# Substitutions in a minibinder against a rhodanese domain-containing protein

Our target was a rhodanese domain-containing protein from Calditrichota.

Target sequence, possibly a single domain of the protein: MQTRDVLTEKRLWELEEMVAEISPEELKRKMDEGEIFHLVEVSNQNDYNSGHLPGALFIPMSKLIDEANKRFQKFEQIVIYTVESNSSAGLFAVRKLQRDGFSNVMWLKEGKAGWKNAGYPLESEKIETETSDS

Starting minibinder: QPPSSMSEADAELLLDLYDEFFEQRIRELRRRNPELSAPPPPPPPPSLEEEEENAINNIYMGGMPDFIRYADEFYRQQ

Folding the sequences together gives this model.
Amino acid sequence: MQTRDVLTEKRLWELEEMVAEISPEELKRKMDEGEIFHLVEVSNQNDYNSGHLPGALFIPMSKLIDEANKRFQKFEQIVIYTVESNSSAGLFAVRKLQRDGFSNVMWLKEGKAGWKNAGYPLESEKIETETSDS
Amino acid sequence: QPPSSMSEADAELLLDLYDEFFEQRIRELRRRNPELSAPPPPPPPPSLEEEEENAINNIYMGGMPDFIRYADEFYRQQ
């Protein structure tokens, strides 16, 4: 079914091909090796407080461009993630940064959920208290 | 990189639609909750600023299904 009901979904898939991605494994390696980069959670405060990737900054979508310009140089590596895997909100966060001239932005497409599924820890284990395994 | 059928112009249009949709929803939020965005009296309590920020971010984080329907309607009219 080439579906009229999914026209935008197809365009979102095509947009994903225009952004650089980083896997949870590669991100973990960068952390373990002490590489310098900026890790940004685009979400809400409650999500961030309940658990976030080690070293992540919280920047709300509404402030993303202003905070990025205050905090980062255009050439610096920035990794963007959201809560759910494959959330288009993360994709648009990357595109908004690219439009503003940030040239080294990557998307952790798997998000916080994918990071947990890969077995990696979060900071602030208060997020659910029942992050049982995984 | 493989040929995306999306041009840079198409990518910009999609981002413009995204911005237009969410800016409209933020304006609606502010219209319904004028106390959150009133010009400053003495500095509002920090919790009020955080409340508006959270509400705006919830719009972004939860609004993708509605955005997709909005964009589908736009593209159907093309």

All the structures and binding effects here were computed rather than measured, and it would take experiments to confirm them.

## 1. E12D and N54D

With E12D and N54D, the design ranked above the starting sequence in predicted binding and became our incumbent, the design to beat. In the binder's first helix, E12 had formed a salt bridge with target R99. The shorter D12 paired with target R95 and made a backbone hydrogen bond to R99. In the second helix, N54 had only grazed target Q45, whereas D54 rested against target N44. Either substitution could have supplied the gain.

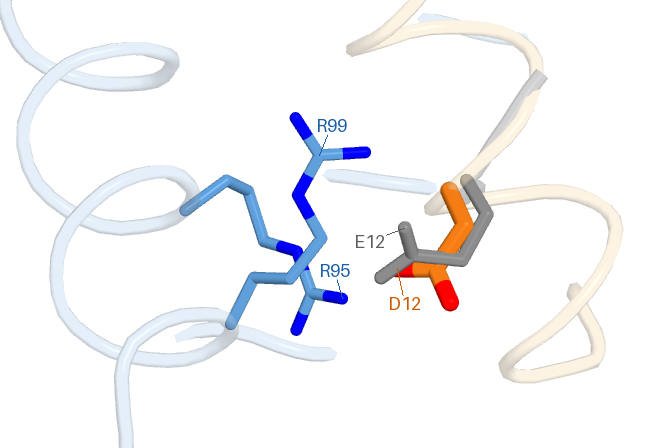
E12D beside target R95 and R99, with the old side chain gray, the new one orange and target residues blue. Throughout, dashed lines are the polar contacts of just the one model drawn; the description keeps to bonds found in a majority of the models.

## 2. N57S and P65E

When N57S and P65E went into the binder, predicted affinity rose, and both were carried forward. In the second helix, N57 had lain against target S43 and N44. The smaller serine kept the N44 contact and hydrogen-bonded to the backbone of S43. Position 65, in the third helix, had no lasting contact before or after. The hydrogen bond was a plausible explanation, though neither substitution was tested alone.

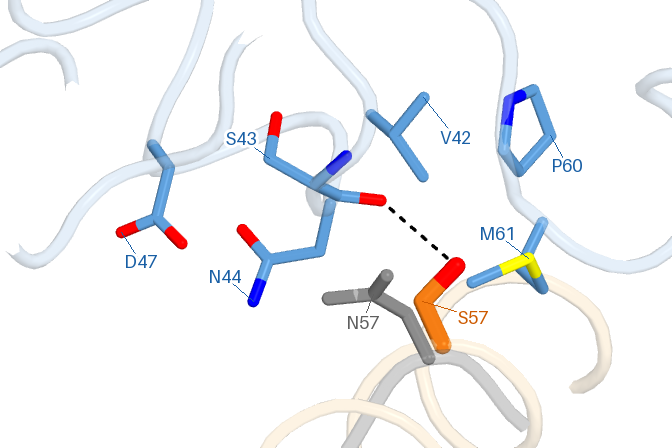
N57S with nearby target residues, including S43, N44, P60 and M61.

## 3. Y60A and D72W

After Y60A and D72W, the binder was predicted to bind far more loosely than the incumbent. Alanine at second-helix position 60 still touched target M61 but no longer reached S62. In the third helix, D72 had hydrogen-bonded to the backbone and side chain of target T8, and tryptophan gave that up to lean on target R4. A new salt bridge from binder D10 to target R11 apparently could not compensate.

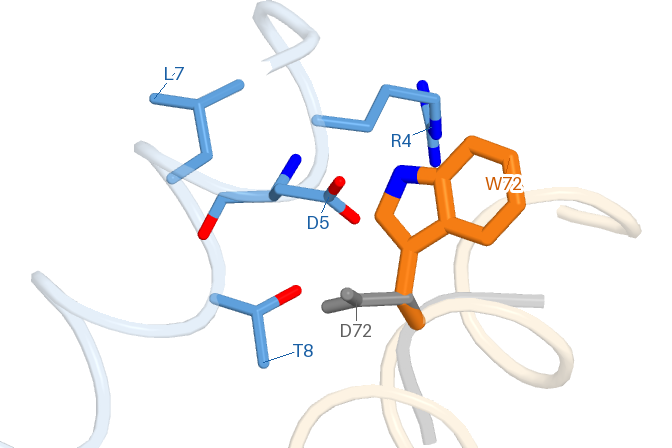
D72W near target R4, D5, L7 and T8.

## 4. Y60L and R69Y

The mutant carrying Y60L and R69Y was classed by the predictions as affinity-reducing. Leucine still met target M61 and S62, as tyrosine had, and third-helix position 69 had no stable partner either way. So the contacts did not explain the drop. Perhaps the aromatic ring fitted better at 60, or the arginine mattered indirectly.

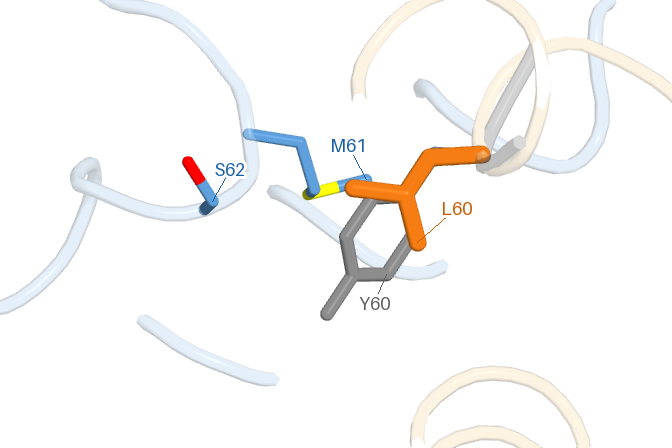
Y60L beside target M61 and S62.

## 5. D54L and F67Y

In the D54L and F67Y mutant, predicted binding was far weaker than in the incumbent. Binder D54 had hydrogen-bonded to the backbone of target Q45, and F67, in the third helix, had rested on target F92. The mutant could not be placed reliably, leaving only chemical inference: leucine's side chain offered no hydrogen bond, and tyrosine brought a hydroxyl to a nonpolar contact.

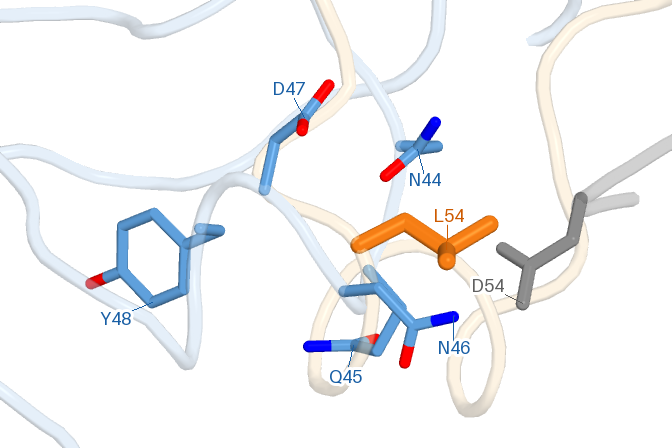
D54L near target N44, Q45 and N46, with the mutant laid onto the earlier design's pose.

## 6. E53L, R69Y and D72R

Owing to E53L, R69Y and D72R, the modelled complex weakened sharply. In the binder's loop, E53 had touched target P60 and K63 and hydrogen-bonded to S62, while binder D72 had held target T8. R69 had lacked a regular partner. No trustworthy pose emerged, so the new contacts were unknown, but removing hydrogen-bonding carboxylates was one possible cause.

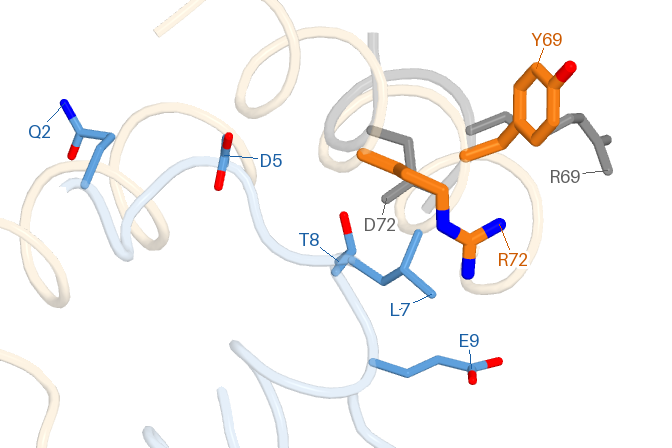
D72R and R69Y with target Q2, D5, L7, T8 and E9.

## 7. E53S, N58S and I68V

With E53S, N58S and I68V, the binder ranked above the incumbent in predicted binding and took its place. S53 let go of target P60, S62 and K63, but its neighbor, binder E52, picked up the S62 hydrogen bond and the K63 contact. That suggested the patch could take its glutamate from either position.

Binder S58 preserved asparagine's hydrogen bond to target N44. In the third helix, I68 had touched target T8, E9 and L12, and the smaller valine retained only T8. The gain could not be assigned to any one substitution.

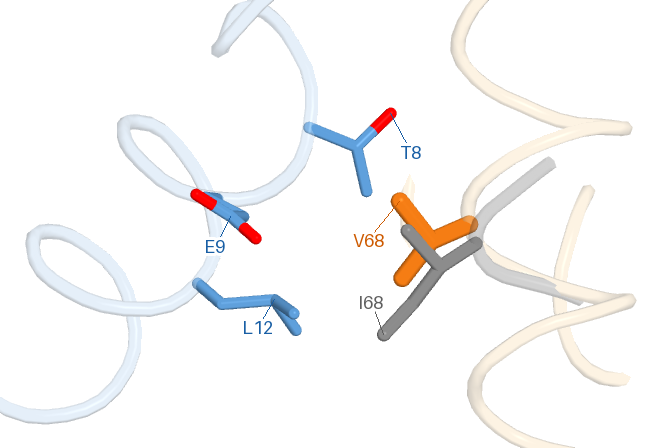
I68V beside target T8, E9 and L12.

## 8. S5G and M6L

When S5G and M6L went into the binder, predicted affinity held, and the incumbent stayed. Both sat in the loop before the first helix. Glycine gave up serine's hydrogen bond to target E14, while leucine covered the same target residues as methionine: R11, E14, L15 and M18. That surface seemed to accept either hydrophobic side chain, unless the substitutions offset each other.

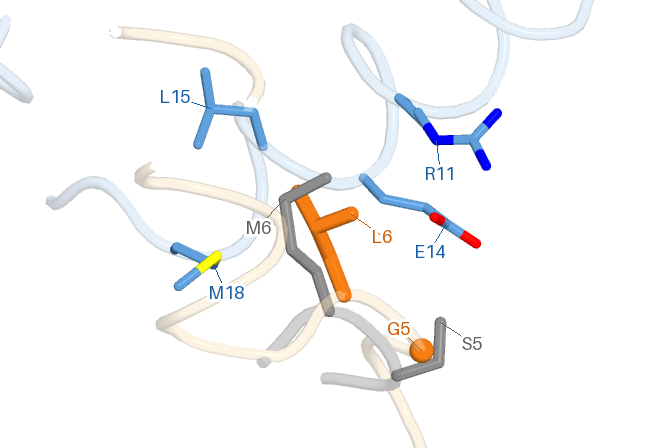
M6L and S5G with target R11, E14, L15 and M18.

## 9. E52Y and D54N

After E52Y and D54N, the binder was expected to bind much more loosely. Tyrosine lost the loop glutamate's hold on target P60, S62 and K63. Binder D54 had hydrogen-bonded to the backbone of target Q45 and N46, but asparagine merely brushed that segment. Carboxylates being good acceptors for backbone NH groups, the neutral amide may have been a poor replacement despite its similar size.

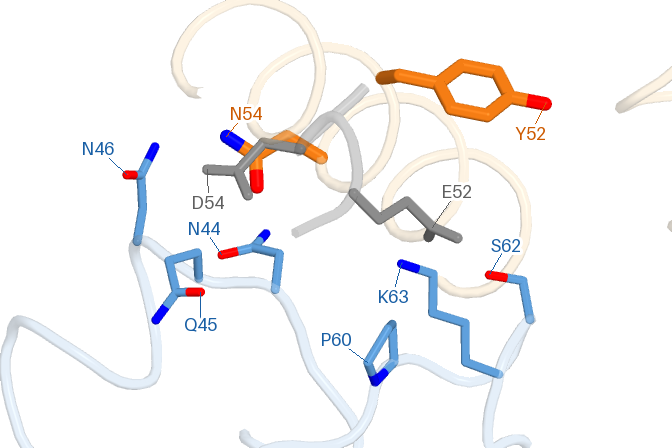
D54N and E52Y with target N44, Q45, N46, P60, S62 and K63.

## 10. L15E, Y18R and D54Y

The L15E, Y18R and D54Y mutant was computed to be strongly affinity-reducing. In the first helix, binder L15 had lain along target R95, K96 and R99, and binder Y18 against target M61 and F92. The mutant's placement was too uncertain to interpret. Charges at those packing positions could have hurt, as could a bulky ring where binder D54 had met the target's backbone.

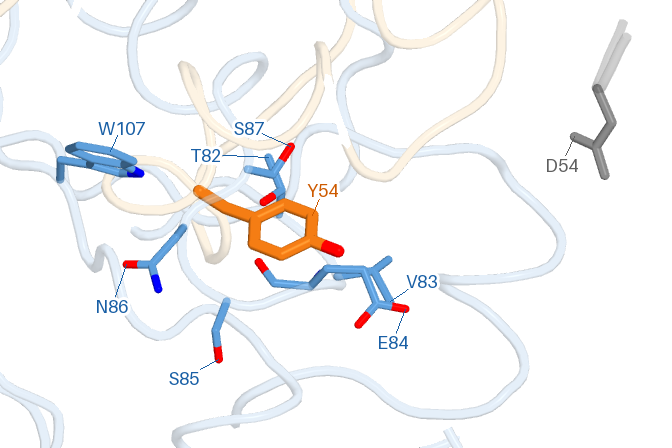
D54Y with target T82 through S87 and W107, with the mutant laid onto the earlier design's pose.

## 11. S58N and M61L

In the S58N and M61L mutant, modelled binding was about as strong as in the incumbent, and neither substitution was kept. Asparagine at 58 hydrogen-bonded to target N44 just as serine had. Further along the second helix, leucine maintained methionine's contact with target S43 and added N44. Both positions appeared to tolerate these conservative exchanges.

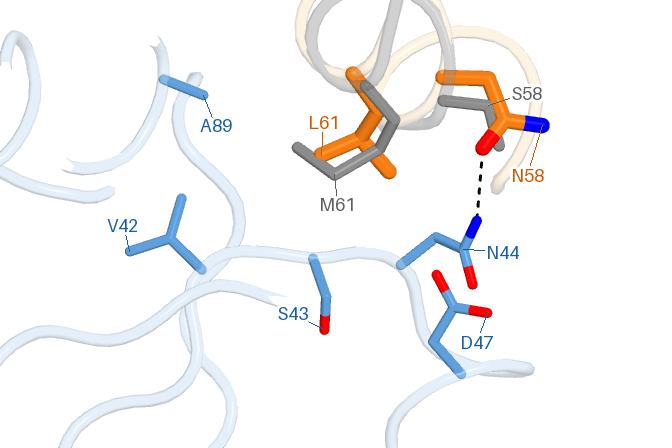
M61L and S58N with target V42, S43, N44, D47 and A89.

## 12. L48Q, E51R and A71S

Owing to L48Q, E51R and A71S, the predicted complex weakened greatly. Loop position 48 made no persistent contact in either form, and R51 lost glutamate's faint touch on target K63. In the third helix, S71 kept alanine's contact with target T8 and even added a hydrogen bond. Binder E52, however, lost its hydrogen bond to target S62, so the loop may have been disturbed.

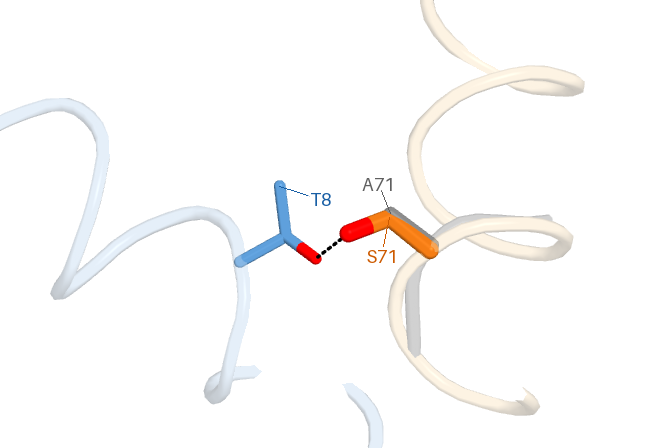
A71S beside target T8.

## 13. L14F and D54E

With L14F and D54E, the binder ranked far below the incumbent in predicted binding. In the first helix, F14 kept leucine's contacts with target R11, L12, L15 and F92 and reached T8 as well. Binder E54 kept the hydrogen bond to the backbone of target Q45 but lost the one to N46. Glutamate may have been too long despite its matching charge, or the phenyl ring may have crowded its site.

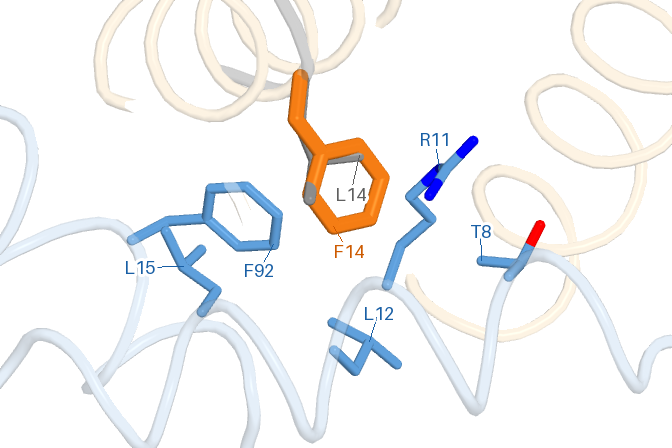
L14F among target T8, R11, L12, L15 and F92.

## 14. E49A and S58N

When E49A and S58N went into the binder, computed affinity fell. Alanine removed the loop's glancing contact with target R71, while binder N58 still hydrogen-bonded to target N44. Binder E52 also came away from target S62 and K63. Since S58N had been tolerated alongside M61L, E49A was the likelier cause, though it was never isolated.

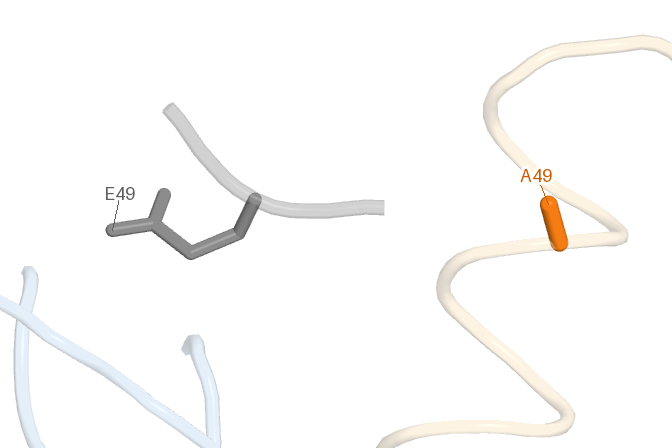
E49A, with the old binder laid onto the new pose and no target residue close enough to draw.

## 15. L48P and E50D

After L48P and E50D, the binder was predicted to hold the target far more loosely. Neither loop position had a firm contact before or after, although E50 had skimmed target K63. Again binder E52 lost target S62 and K63. Proline's restricted backbone or the shorter acid may have reshaped the loop that presented it.

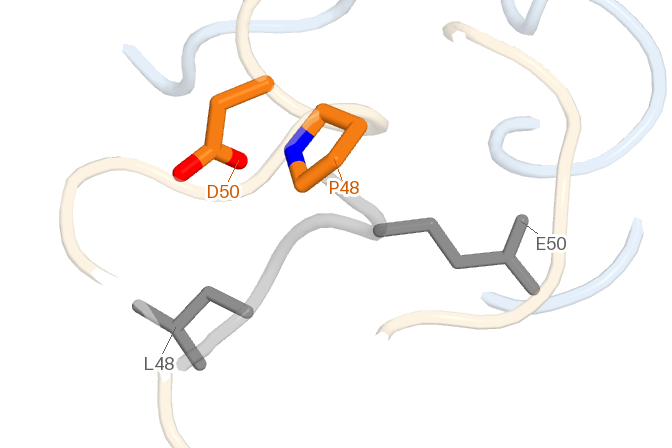
E50D and L48P, with the old binder laid onto the new pose and no target residue within drawing range.

## 16. E49V, D54S and D72Y

For the E49V, D54S and D72Y mutant, the predicted classification was strongly affinity-reducing. Valine lost the slight contact with target R71, and serine lost the hydrogen bonds to the backbone of target Q45 and N46. Tyrosine traded the hydrogen bonds with target T8 for packing against R4 and L7. Releasing polar anchors in both the second and third helices plausibly explained the size of the fall.

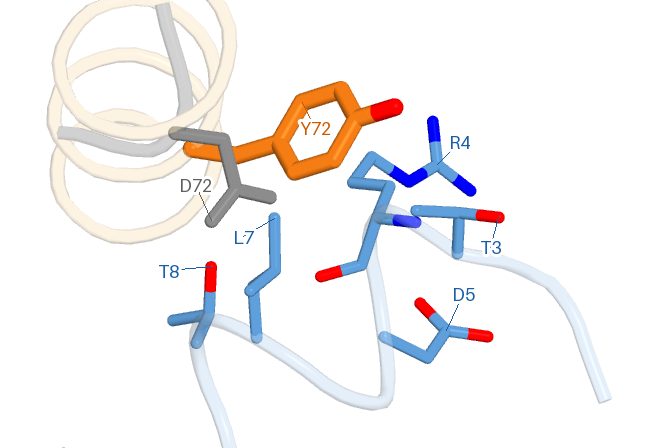
D72Y near target T3, R4, D5, L7 and T8.

## 17. E50W and E52T

In the E50W and E52T mutant, computed binding was far weaker than in the incumbent. Neither new side chain engaged the target consistently, whereas E50 had grazed target K63 and E52 had held target P60, S62 and K63. The binder shifted its pose, and its Y60 lost target S62 too. Removing these acids may have unseated the loop from the lysine-bearing patch.

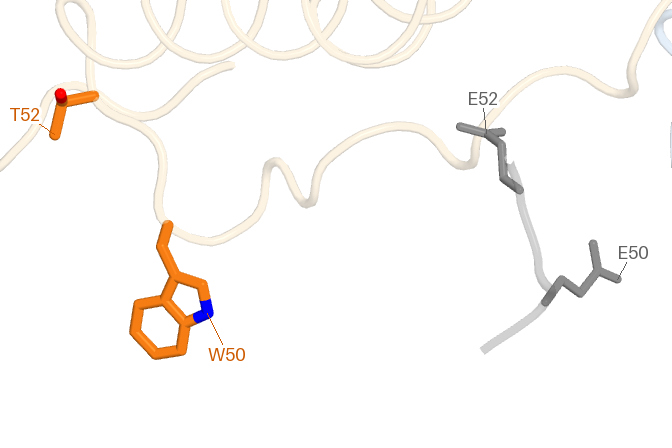
E52T and E50W, with the old binder laid onto the new pose and no target residue near enough to show.

## The resulting design and what the target favored

The best design overall was mutant 7, which carried E12D, E53S, N54D, N57S, N58S, P65E and I68V. It ranked far above the start in predicted binding, with a confidently modelled interface.

Final sequence: QPPSSMSEADADLLLDLYDEFFEQRIRELRRRNPELSAPPPPPPPPSLEEEESDAISSIYMGGMEDFVRYADEFYRQQ

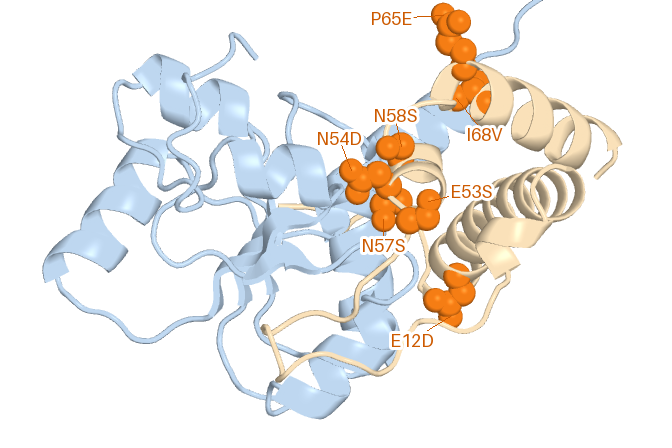
The whole final complex, with the target pale blue, the binder pale orange and side chains that differ from the start as orange spheres.

So what did this target want? In the favored design, hydrophobic binder residues M6, A11 and L14 covered the target helix around R11, L15 and M18, while binder Y18 and F67 met target F92. Binder acids E8, D12, D16 and D19 paired with the basic patch of target R95, K96 and R99, with binder L15 packed alongside. Several of these positions were never varied.

The predictions favored aspartate at binder 54 for the backbone of target Q45 and N46, aspartate at 72 for target T8, and a loop glutamate, finally at 52, for target S62 and K63. Small polar side chains at binder 57 and 58 suited target N44, and tyrosine at 60 suited target M61 and S62. Leucine was tolerated at binder 6 and 61.

Because substitutions always came in groups, these preferences remained inferences. With that caution, the predictions argued against replacing binder D54, even with asparagine or glutamate, against large side chains at 72, and against disturbing the binder's loop from 48 to 52, even where it hardly met the target.